User: The target is a sulfotransferase family protein from Actinomadura, possibly one domain of it: MNGLARSGTSTLIKRLLNGLQADFPGWSIARECSGRWVAKRCGWGALYGQSAAELRNRLDRFTGSEDAR

The starting binder is a nanobody: QVQLVESGGGLVQAGGSLRLSCAASGRTSSIGIMAWFRQAPGKEREFVAAVDRDGFPMYADSVKGRFTISRDNAKNTVFLQMNSLKPEDTAVYYCAAALRTSSGRINLDNPYWGQGTQVTVSS

Computed backbone of the complex, before any changes:
């Protein structure tokens, strides 16, 4: 039962990762064991965030996704 | 449509510092990302650092903590402050500018390039 106590958090993390990956297909999105969120792009470096929202804000600015609306 | 001119390269001893500049001209209002790349002899060009319009940076792991990228939007100029230089930092450093497309997206696949400036770090 204790292993199931974190299932809601794991589901949220998976949904956030899937959403970021779908919105930024040129980037490889992951959450590190430390809890840090990372996006890498081939030929470039990495963007980091302490949350999915912070990482998304960085990705939006670097790709212009926020302006494309 | 965008021209990039690097300056500030030179010879410096290991542990030293150097500051690179890159001035952009032409259709500078379309520039979303300015960046530095480098190429050592016999190696592929590699990413060093980038900065968006708001001054938020991205760094390669190999330079994080030693290099600082910054940008003066009024002068359309990007800078690279390089501290604690090592012989492995020896390379031609290239300025790059990634432009906004008509959709507003920034084209990171086909940036404009400068001609490069040589940085040599002696031991």
């Amino acid at each position: 039962m204790n292993g199931l106590a974190r299932s809601g958090t794991s589901t949220l993390i998976k949904r956030l990762l899937n959403g970021l990956q779908a919105d930024f297909p040129g980037w490889s999105i992951a959450r590190e064991c430390s809890g840090r969120w990372v996006a890498k792009r081939c030929g470039w470096g990495a963007l980091y965030g302490q949350s999915a929202a912070e990482l998304r804000n960085r990705l939006d600015r670097f790709t212009g996704s926020e302006d494309a609306r | 449509q965008v021209q990039l001119v690097e300056s500030g390269g030179g010879l410096v001893q290991a542990g030293g510092s150097l500051r690179l500049s890159c001035a952009a001209s032409g259709r500078t209002s379309s520039i979303g990302i300015m960046a530095w790349f480098r190429q050592a002899p016999g190696k592929e060009r590699e990413f060093v650092a980038a900065v968006d319009r708001d001054g938020f940076p991205m760094y390669a792991d190999s330079v994080k903590g030693r290099f600082t990228i910054s940008r003066d939007n009024a002068k359309n100029t990007v800078f690279l402050q390089m501290n604690s230089l090592k012989p492995e930092d020896t390379a031609v450093y290239y300025c790059a500018a990634a432009l906004r497309t008509s959709s507003g997206r920034i084209n990171l696949d086909n940036p404009y390039w400068g001609q490069g400036t040589q940085v040599t770090v002696s031991s």

Where do they meet?

Expert: With each chain numbered sequentially, not by an antibody scheme, the site centres on target Trp44 and Phe62. Binder Ile33 in CDR1, Ala50 and Met58 in CDR2, and Leu108 in CDR3 gather around this aromatic patch. Target Arg41, Arg58 and Arg61 add positive charge. Every structure here, and every gain, loss or tie, is computed rather than measured.

User: Could you help me understand how changing binder isoleucine 33 to leucine and leucine 108 to lysine affects recognition?

Expert: Predicted recognition suffers greatly. Binder Ile33 and Leu108 both lie against target Trp44, and the variant has no reliable pose. Burying lysine's charge beside that ring may be costly, though the reshaped side chain at 33 could also matter.

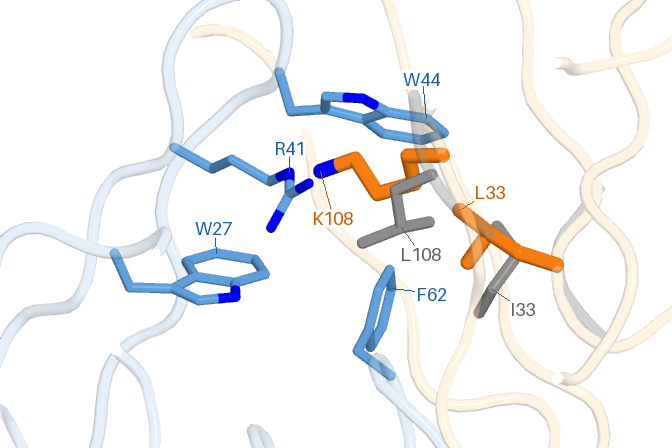
Isoleucine 33 to leucine and leucine 108 to lysine, overlaid on the earlier pose near target Trp44 and Phe62, with old side chains gray, new ones orange and target residues blue. These views use one predicted model apiece and draw its polar contacts as dashes; the discussion ignores those that don't recur across predictions.

User: Is a design with methionine 58 to leucine, serine 103 to isoleucine and glycine 104 to histidine predicted to be tighter or looser than the starting baseline?

Expert: Looser, by prediction. Binder Met58 spans target Trp27, Gly45, Ala46, Leu47 and Phe62, while the other two positions only graze the target. Branched leucine may lack methionine's reach, but no dependable pose emerges to confirm that.

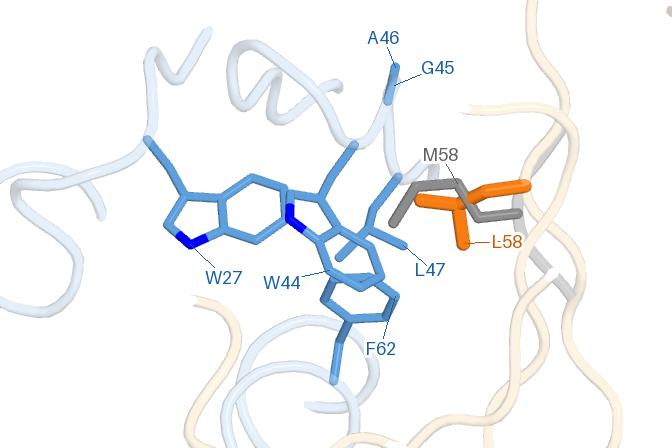
Methionine 58 to leucine, near target Trp27, Leu47 and Phe62.

User: Does arginine 100 to histidine with glycine 104 to tyrosine retain, exceed or fall short of the baseline's modelled binding?

Expert: It is predicted to fall short. Binder Arg100 forms a salt bridge with target Asp67, which mostly neutral histidine is unlikely to keep, and tyrosine adds bulk near target Gly64. The variant's placement is uncertain, so both explanations are tentative.

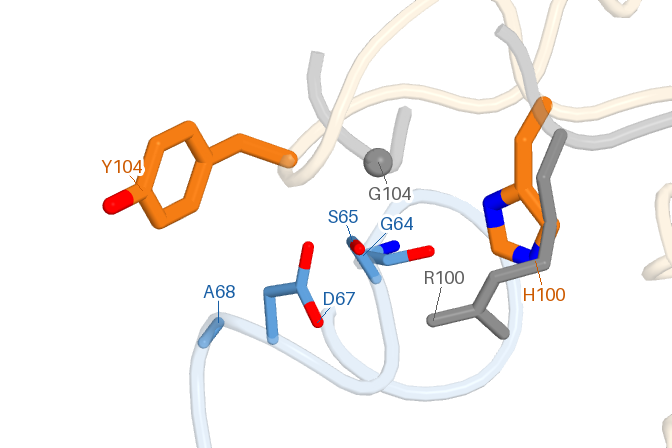
Arginine 100 to histidine and glycine 104 to tyrosine, near target Gly64 and Asp67.

User: Rank aspartate 54 to tryptophan plus phenylalanine 56 to aspartate against the baseline: which is predicted to bind more strongly?

Expert: The variant is predicted to be stronger and becomes the baseline. Binder position 54 trades a salt bridge with target Arg61 for packing against it, while 56 trades packing against target Arg58 for a salt bridge. Binder Asp61 also gains a hydrogen bond to target Tyr48. Arginine accepts both rings and acids as partners, and this arrangement seems to fit better.

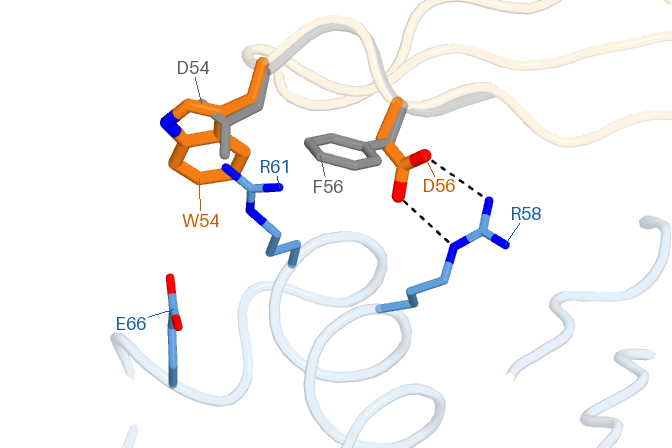
Aspartate 54 to tryptophan and phenylalanine 56 to aspartate, near target Arg58 and Arg61.

User: Does proline 57 to glycine with methionine 58 to alanine hurt or help?

Expert: It hurts predicted binding. Binder position 57 loses its backbone hydrogen bond to target Arg58, and binder Ala58 merely brushes target Leu47. A floppier backbone and an emptied hydrophobic patch could both contribute.

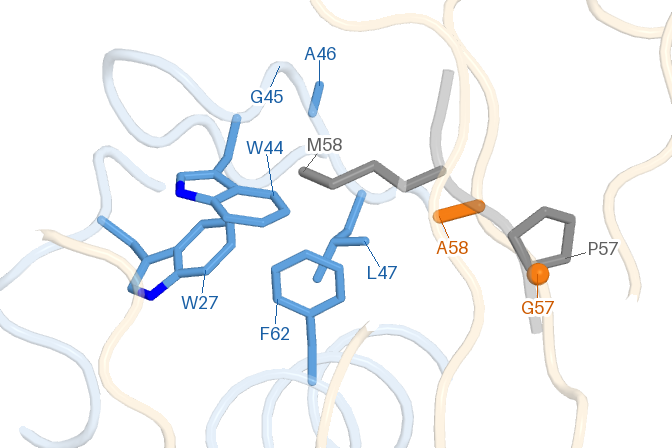
Proline 57 to glycine and methionine 58 to alanine, near target Trp27, Leu47 and Phe62.

User: How does tryptophan 54 to aspartate with serine 103 to arginine change computed affinity?

Expert: It probably lowers it, by the predictions. Binder Asp54 regains the salt bridge with target Arg61, but binder Arg103 finds no stable partner and Met58 loses target Trp27. A restored charge pair apparently does not guarantee a gain.

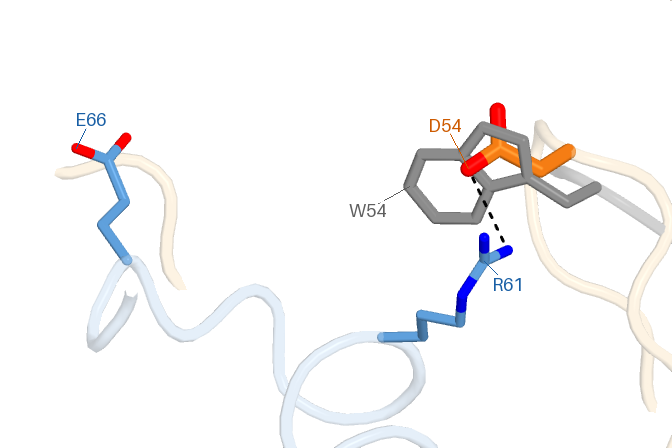
Tryptophan 54 to aspartate, near target Arg61 and Glu66.

User: What do methionine 58 to leucine and isoleucine 106 to valine do to recognition?

Expert: Modelled recognition suffers badly. Binder Leu58 keeps target Leu47 and Phe62 but loses Trp27, Gly45 and Ala46. Binder Val106 holds its backbone bond to target Thr63 but loses Gly64, and the hydrogen bond to target Tyr48 disappears. Both shorter side chains seem to leave surface uncovered.

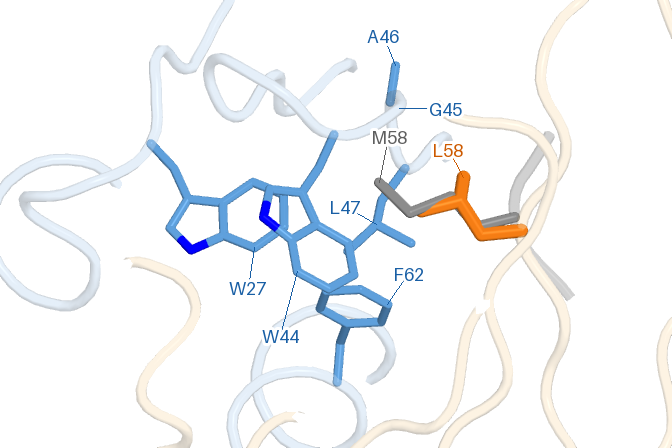
Methionine 58 to leucine, near target Trp27, Gly45, Ala46 and Leu47.

User: Is the design with aspartate 56 to phenylalanine and methionine 58 to tyrosine expected to be tighter or looser?

Expert: It is computed to be looser. Binder Phe56 gives up the salt bridge with target Arg58, and binder Tyr58 covers only target Leu47 and Phe62. Contacts elsewhere shift both ways. A rigid ring may follow this surface less well than flexible methionine.

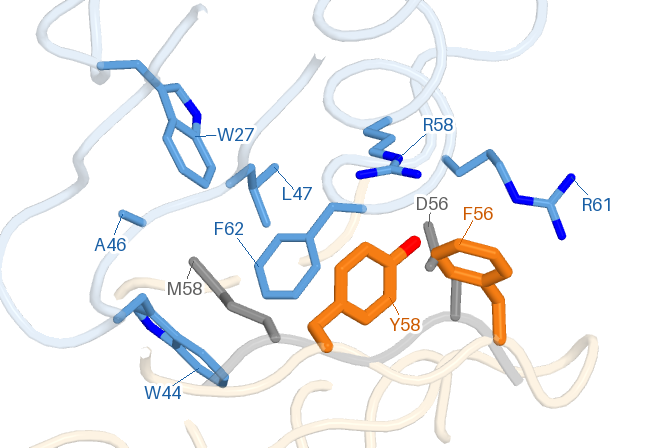
Aspartate 56 to phenylalanine and methionine 58 to tyrosine, near target Leu47, Arg58 and Phe62.

User: With tyrosine 59 to serine, serine 103 to glutamate and arginine 105 to tyrosine, does modelled binding match, exceed or fall short of the baseline?

Expert: Predicted binding falls short. Binder Tyr105 rests against target Ser65 and Ala68 without arginine's hydrogen bond to Ser65. Binder Ser59 loses a faint contact with target Ala46, and binder Glu103 only skims the target. These small changes do not single out a cause.

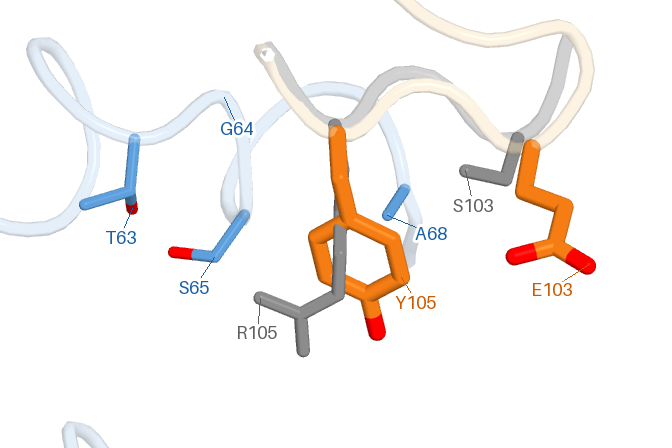
Serine 103 to glutamate and arginine 105 to tyrosine, near target Ser65 and Ala68.

User: Which is predicted to bind more strongly, the baseline or a design with isoleucine 33 to methionine, alanine 50 to valine and arginine 100 to asparagine?

Expert: The baseline, by a wide predicted margin. Binder Ile33 and Ala50 both meet target Trp44 and Phe62, where longer or bulkier replacements may crowd the rings. Asparagine also cannot form the salt bridge with target Asp67. Without a trustworthy pose, the causes remain unresolved.

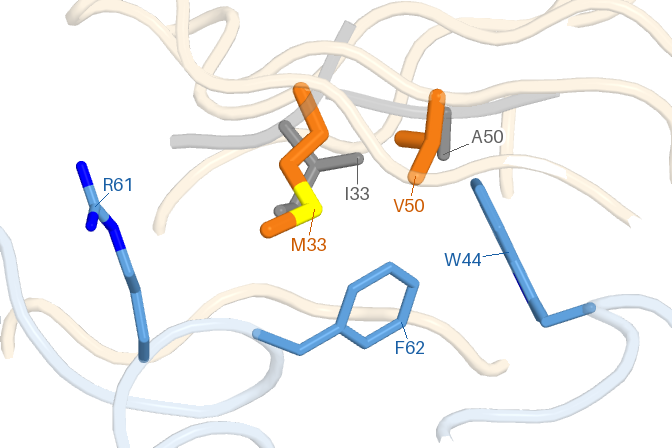
Isoleucine 33 to methionine and alanine 50 to valine, near target Trp44 and Phe62.

User: Does aspartate 52 to threonine with leucine 108 to phenylalanine help or hurt?

Expert: Neither: predicted binding is about the same, so the baseline stays. Binder Thr52 reaches target Phe62, and binder Phe108 adds target Trp27 and Thr63. Meanwhile binder Met58 loses target Trp27, and binder Asp56 switches its salt bridge from target Arg58 to Arg61. The gains and losses may cancel.

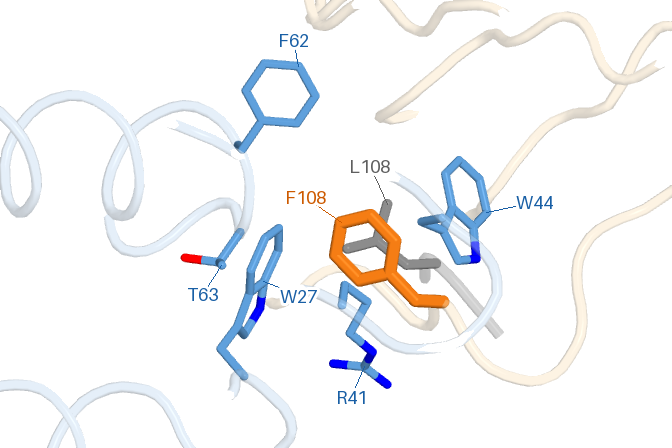
Leucine 108 to phenylalanine, near target Trp27, Trp44 and Thr63.

User: How do aspartate 52 to glutamate, aspartate 56 to tyrosine and proline 111 to leucine change predicted affinity?

Expert: They are expected to raise it, and all are carried into the baseline. Binder Glu52 now lies against target Arg61 and Phe62. Binder Tyr56 replaces the salt bridge to target Arg58 with a hydrogen bond and packs against target Leu47, Arg58 and Phe62. Binder Leu111 reaches target Trp44, where proline had no lasting contact. Together, the added packing seems to outweigh losses that include the links to target Tyr48 and Asp67.

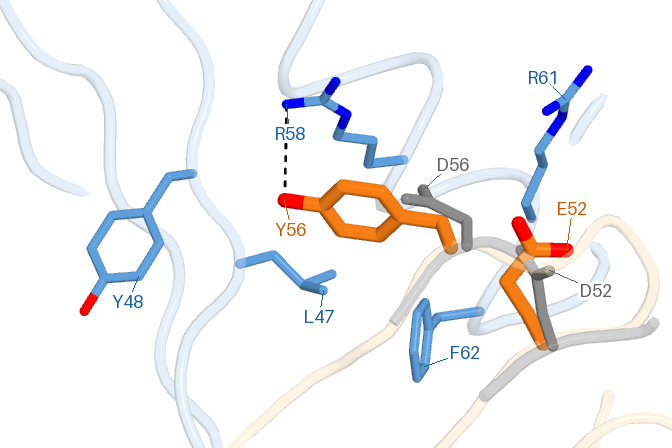
Aspartate 52 to glutamate and aspartate 56 to tyrosine, near target Leu47, Arg58, Arg61 and Phe62.

User: Could you explain the effect of tyrosine 56 to serine and isoleucine 106 to asparagine on recognition?

Expert: Recognition is predicted to suffer. Binder Ser56 keeps none of tyrosine's contacts. Binder Asn106 adds a hydrogen bond to the backbone of target Phe62 but loses Gly64. That bond probably cannot make up for the missing ring.

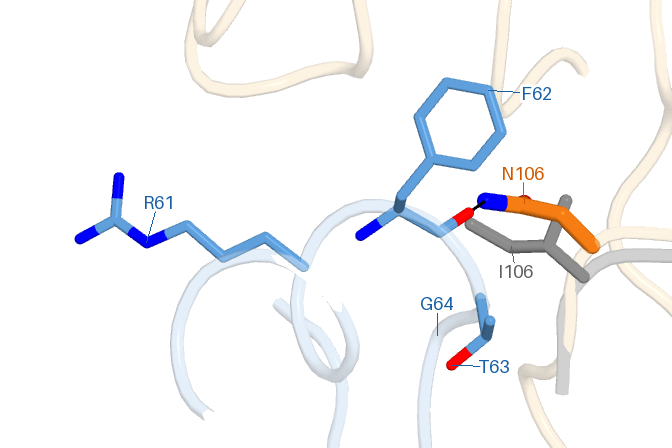
Isoleucine 106 to asparagine, near target Phe62, Thr63 and Gly64.

User: Is modelled binding tighter or looser with tryptophan 54 to aspartate, tyrosine 56 to phenylalanine and methionine 58 to tyrosine?

Expert: Far looser in the prediction, with no convincing pose. The substitutions remove the ring against target Arg61, the hydroxyl available to Arg58, and the flexible chain spanning Trp27 to Phe62. Much of CDR2's grip is plausibly disturbed at once.

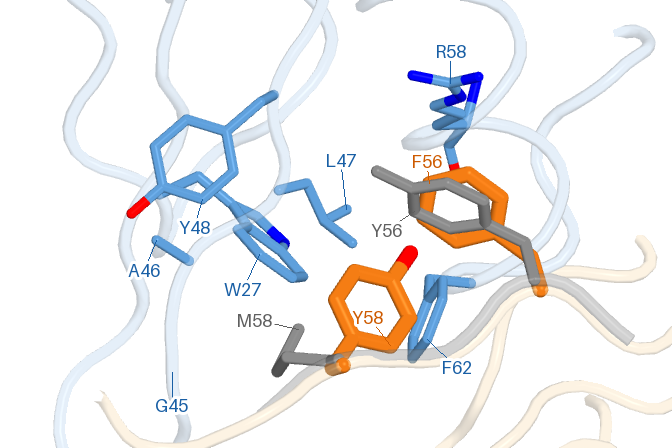
Tyrosine 56 to phenylalanine and methionine 58 to tyrosine, overlaid on the earlier pose near target Leu47, Arg58 and Phe62.

User: Does a design with tyrosine 56 to leucine, arginine 105 to leucine and leucine 108 to tyrosine retain, exceed or fall short of the baseline's predicted binding?

Expert: It falls far short, as modelled, and adopts a different pose. Binder position 108 leaves target Arg41 and Trp44 for Thr9, Leu12, Ile13 and Leu16, while both new leucines also find different partners. These contacts probably reflect the loss of the original fit.

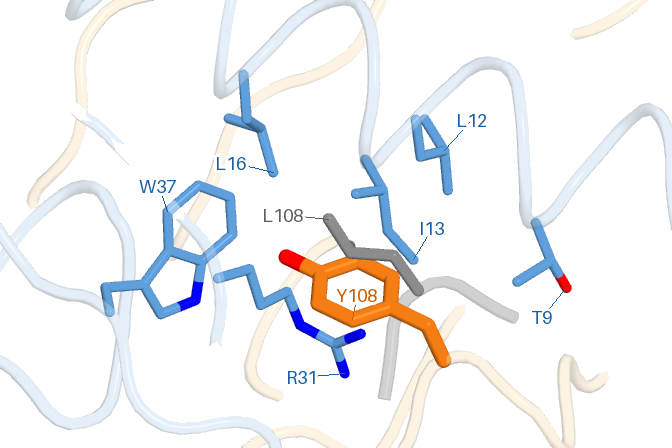
Leucine 108 to tyrosine, with the old binder overlaid on the new pose near target Thr9, Leu12, Ile13 and Leu16.

User: Rank isoleucine 33 to threonine, glutamate 52 to aspartate and tyrosine 56 to phenylalanine, taken together, against the baseline.

Expert: The baseline is predicted to bind much more strongly. Binder Thr33 loses target Trp44, binder Asp52 loses target Arg61, and binder Phe56 only grazes target Phe62. Tyrosine's hydrogen bond may anchor its ring, although this design cannot separate that from the other losses.

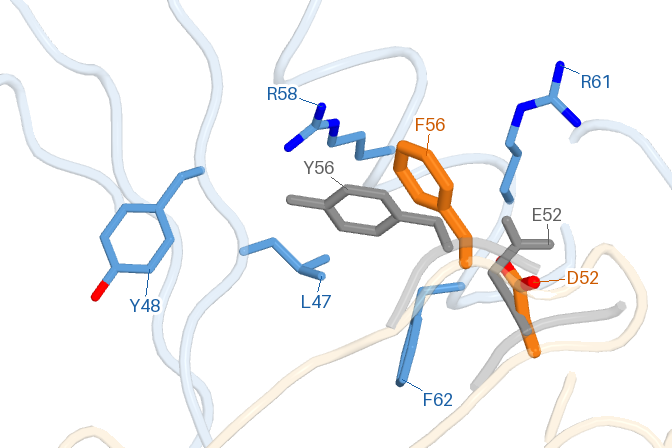
Glutamate 52 to aspartate and tyrosine 56 to phenylalanine, near target Arg58, Arg61 and Phe62.

User: Do isoleucine 33 to aspartate, valine 51 to leucine and tyrosine 59 to valine hurt or help?

Expert: They hurt predicted binding severely, and the binder cannot be placed reliably. Its Val51 and Tyr59 make only glancing contacts, so the likeliest cause is a charge at 33 against target Trp44 and Phe62, though effects on the nanobody's fold are possible.

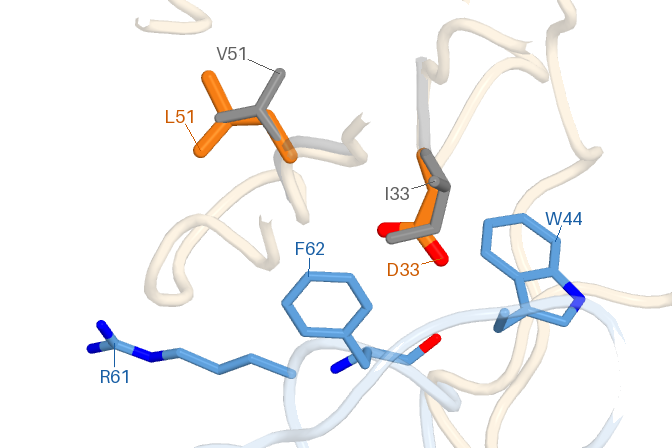
Isoleucine 33 to aspartate and valine 51 to leucine, overlaid on the earlier pose near target Trp44 and Phe62.

User: How does arginine 105 to tyrosine with aspartate 109 to glycine change computed affinity?

Expert: Expected affinity drops sharply. Binder Asp109's salt bridge with target Arg41 vanishes and the pose changes, moving position 105 from around target Gly64 to Gly35, Arg36 and Gln50. The bridge may help orient CDR3, but binder Tyr105 also appears in an earlier design predicted to be weaker and could share the blame.

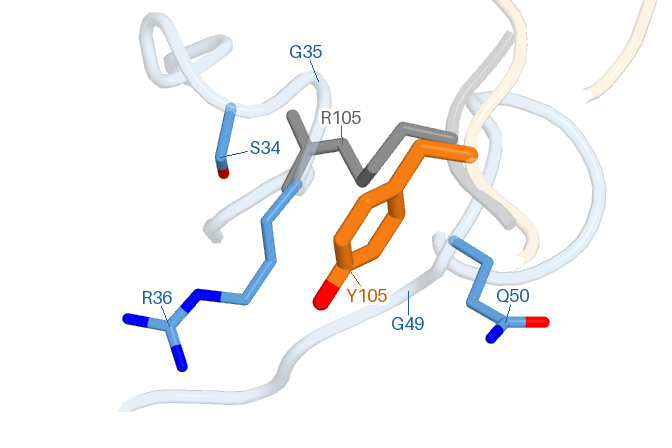
Arginine 105 to tyrosine, with the old binder overlaid on the new pose near target Gly35, Arg36 and Gln50.

User: Which design is best overall?

Expert: The predictions favor this sequence: QVQLVESGGGLVQAGGSLRLSCAASGRTSSIGIMAWFRQAPGKEREFVAAVERWGYPMYADSVKGRFTISRDNAKNTVFLQMNSLKPEDTAVYYCAAALRTSSGRINLDNLYWGQGTQVTVSS

Relative to the start, it changes aspartate 52 to glutamate, aspartate 54 to tryptophan, phenylalanine 56 to tyrosine and proline 111 to leucine. Its predicted binding is far better, with moderate confidence in the interface.

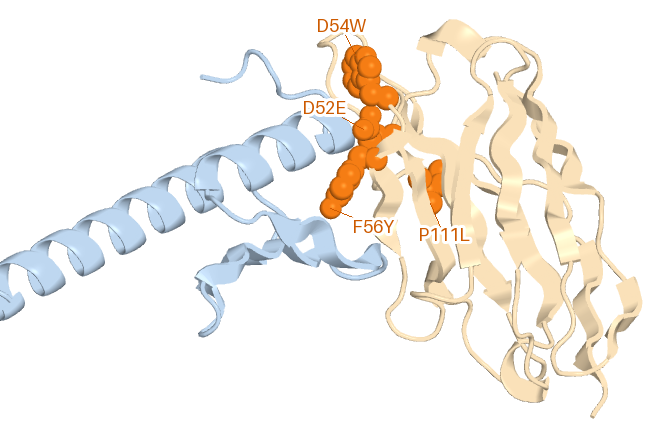
The final complex, with the target pale blue, the binder pale orange and side chains that differ from the start as orange spheres.

User: What does this target want from a binder?

Expert: The predictions favor closely fitted hydrophobic cover for target Trp44 and Phe62, supplied by binder Ile33, Phe47, Ala50, Met58, Leu108 and Leu111. Position 58 seems to need methionine's flexible reach, as every design replacing it fares worse, while 108 accepts phenylalanine in one combination.

Around that core, they favor binder Glu52 and Trp54 against target Arg61, and binder Tyr56 for both packing and hydrogen bonding with target Arg58. In CDR3, they favor keeping Ile106 along target Thr63 and Gly64, and the acidic Asp109 opposite target Arg41.

They disfavor polar or charged residues in the core, shorter side chains at 58 and 106, and exchanging Tyr56 for serine, leucine or even phenylalanine. Because the substitutions come in groups, each preference is an inference from combined effects.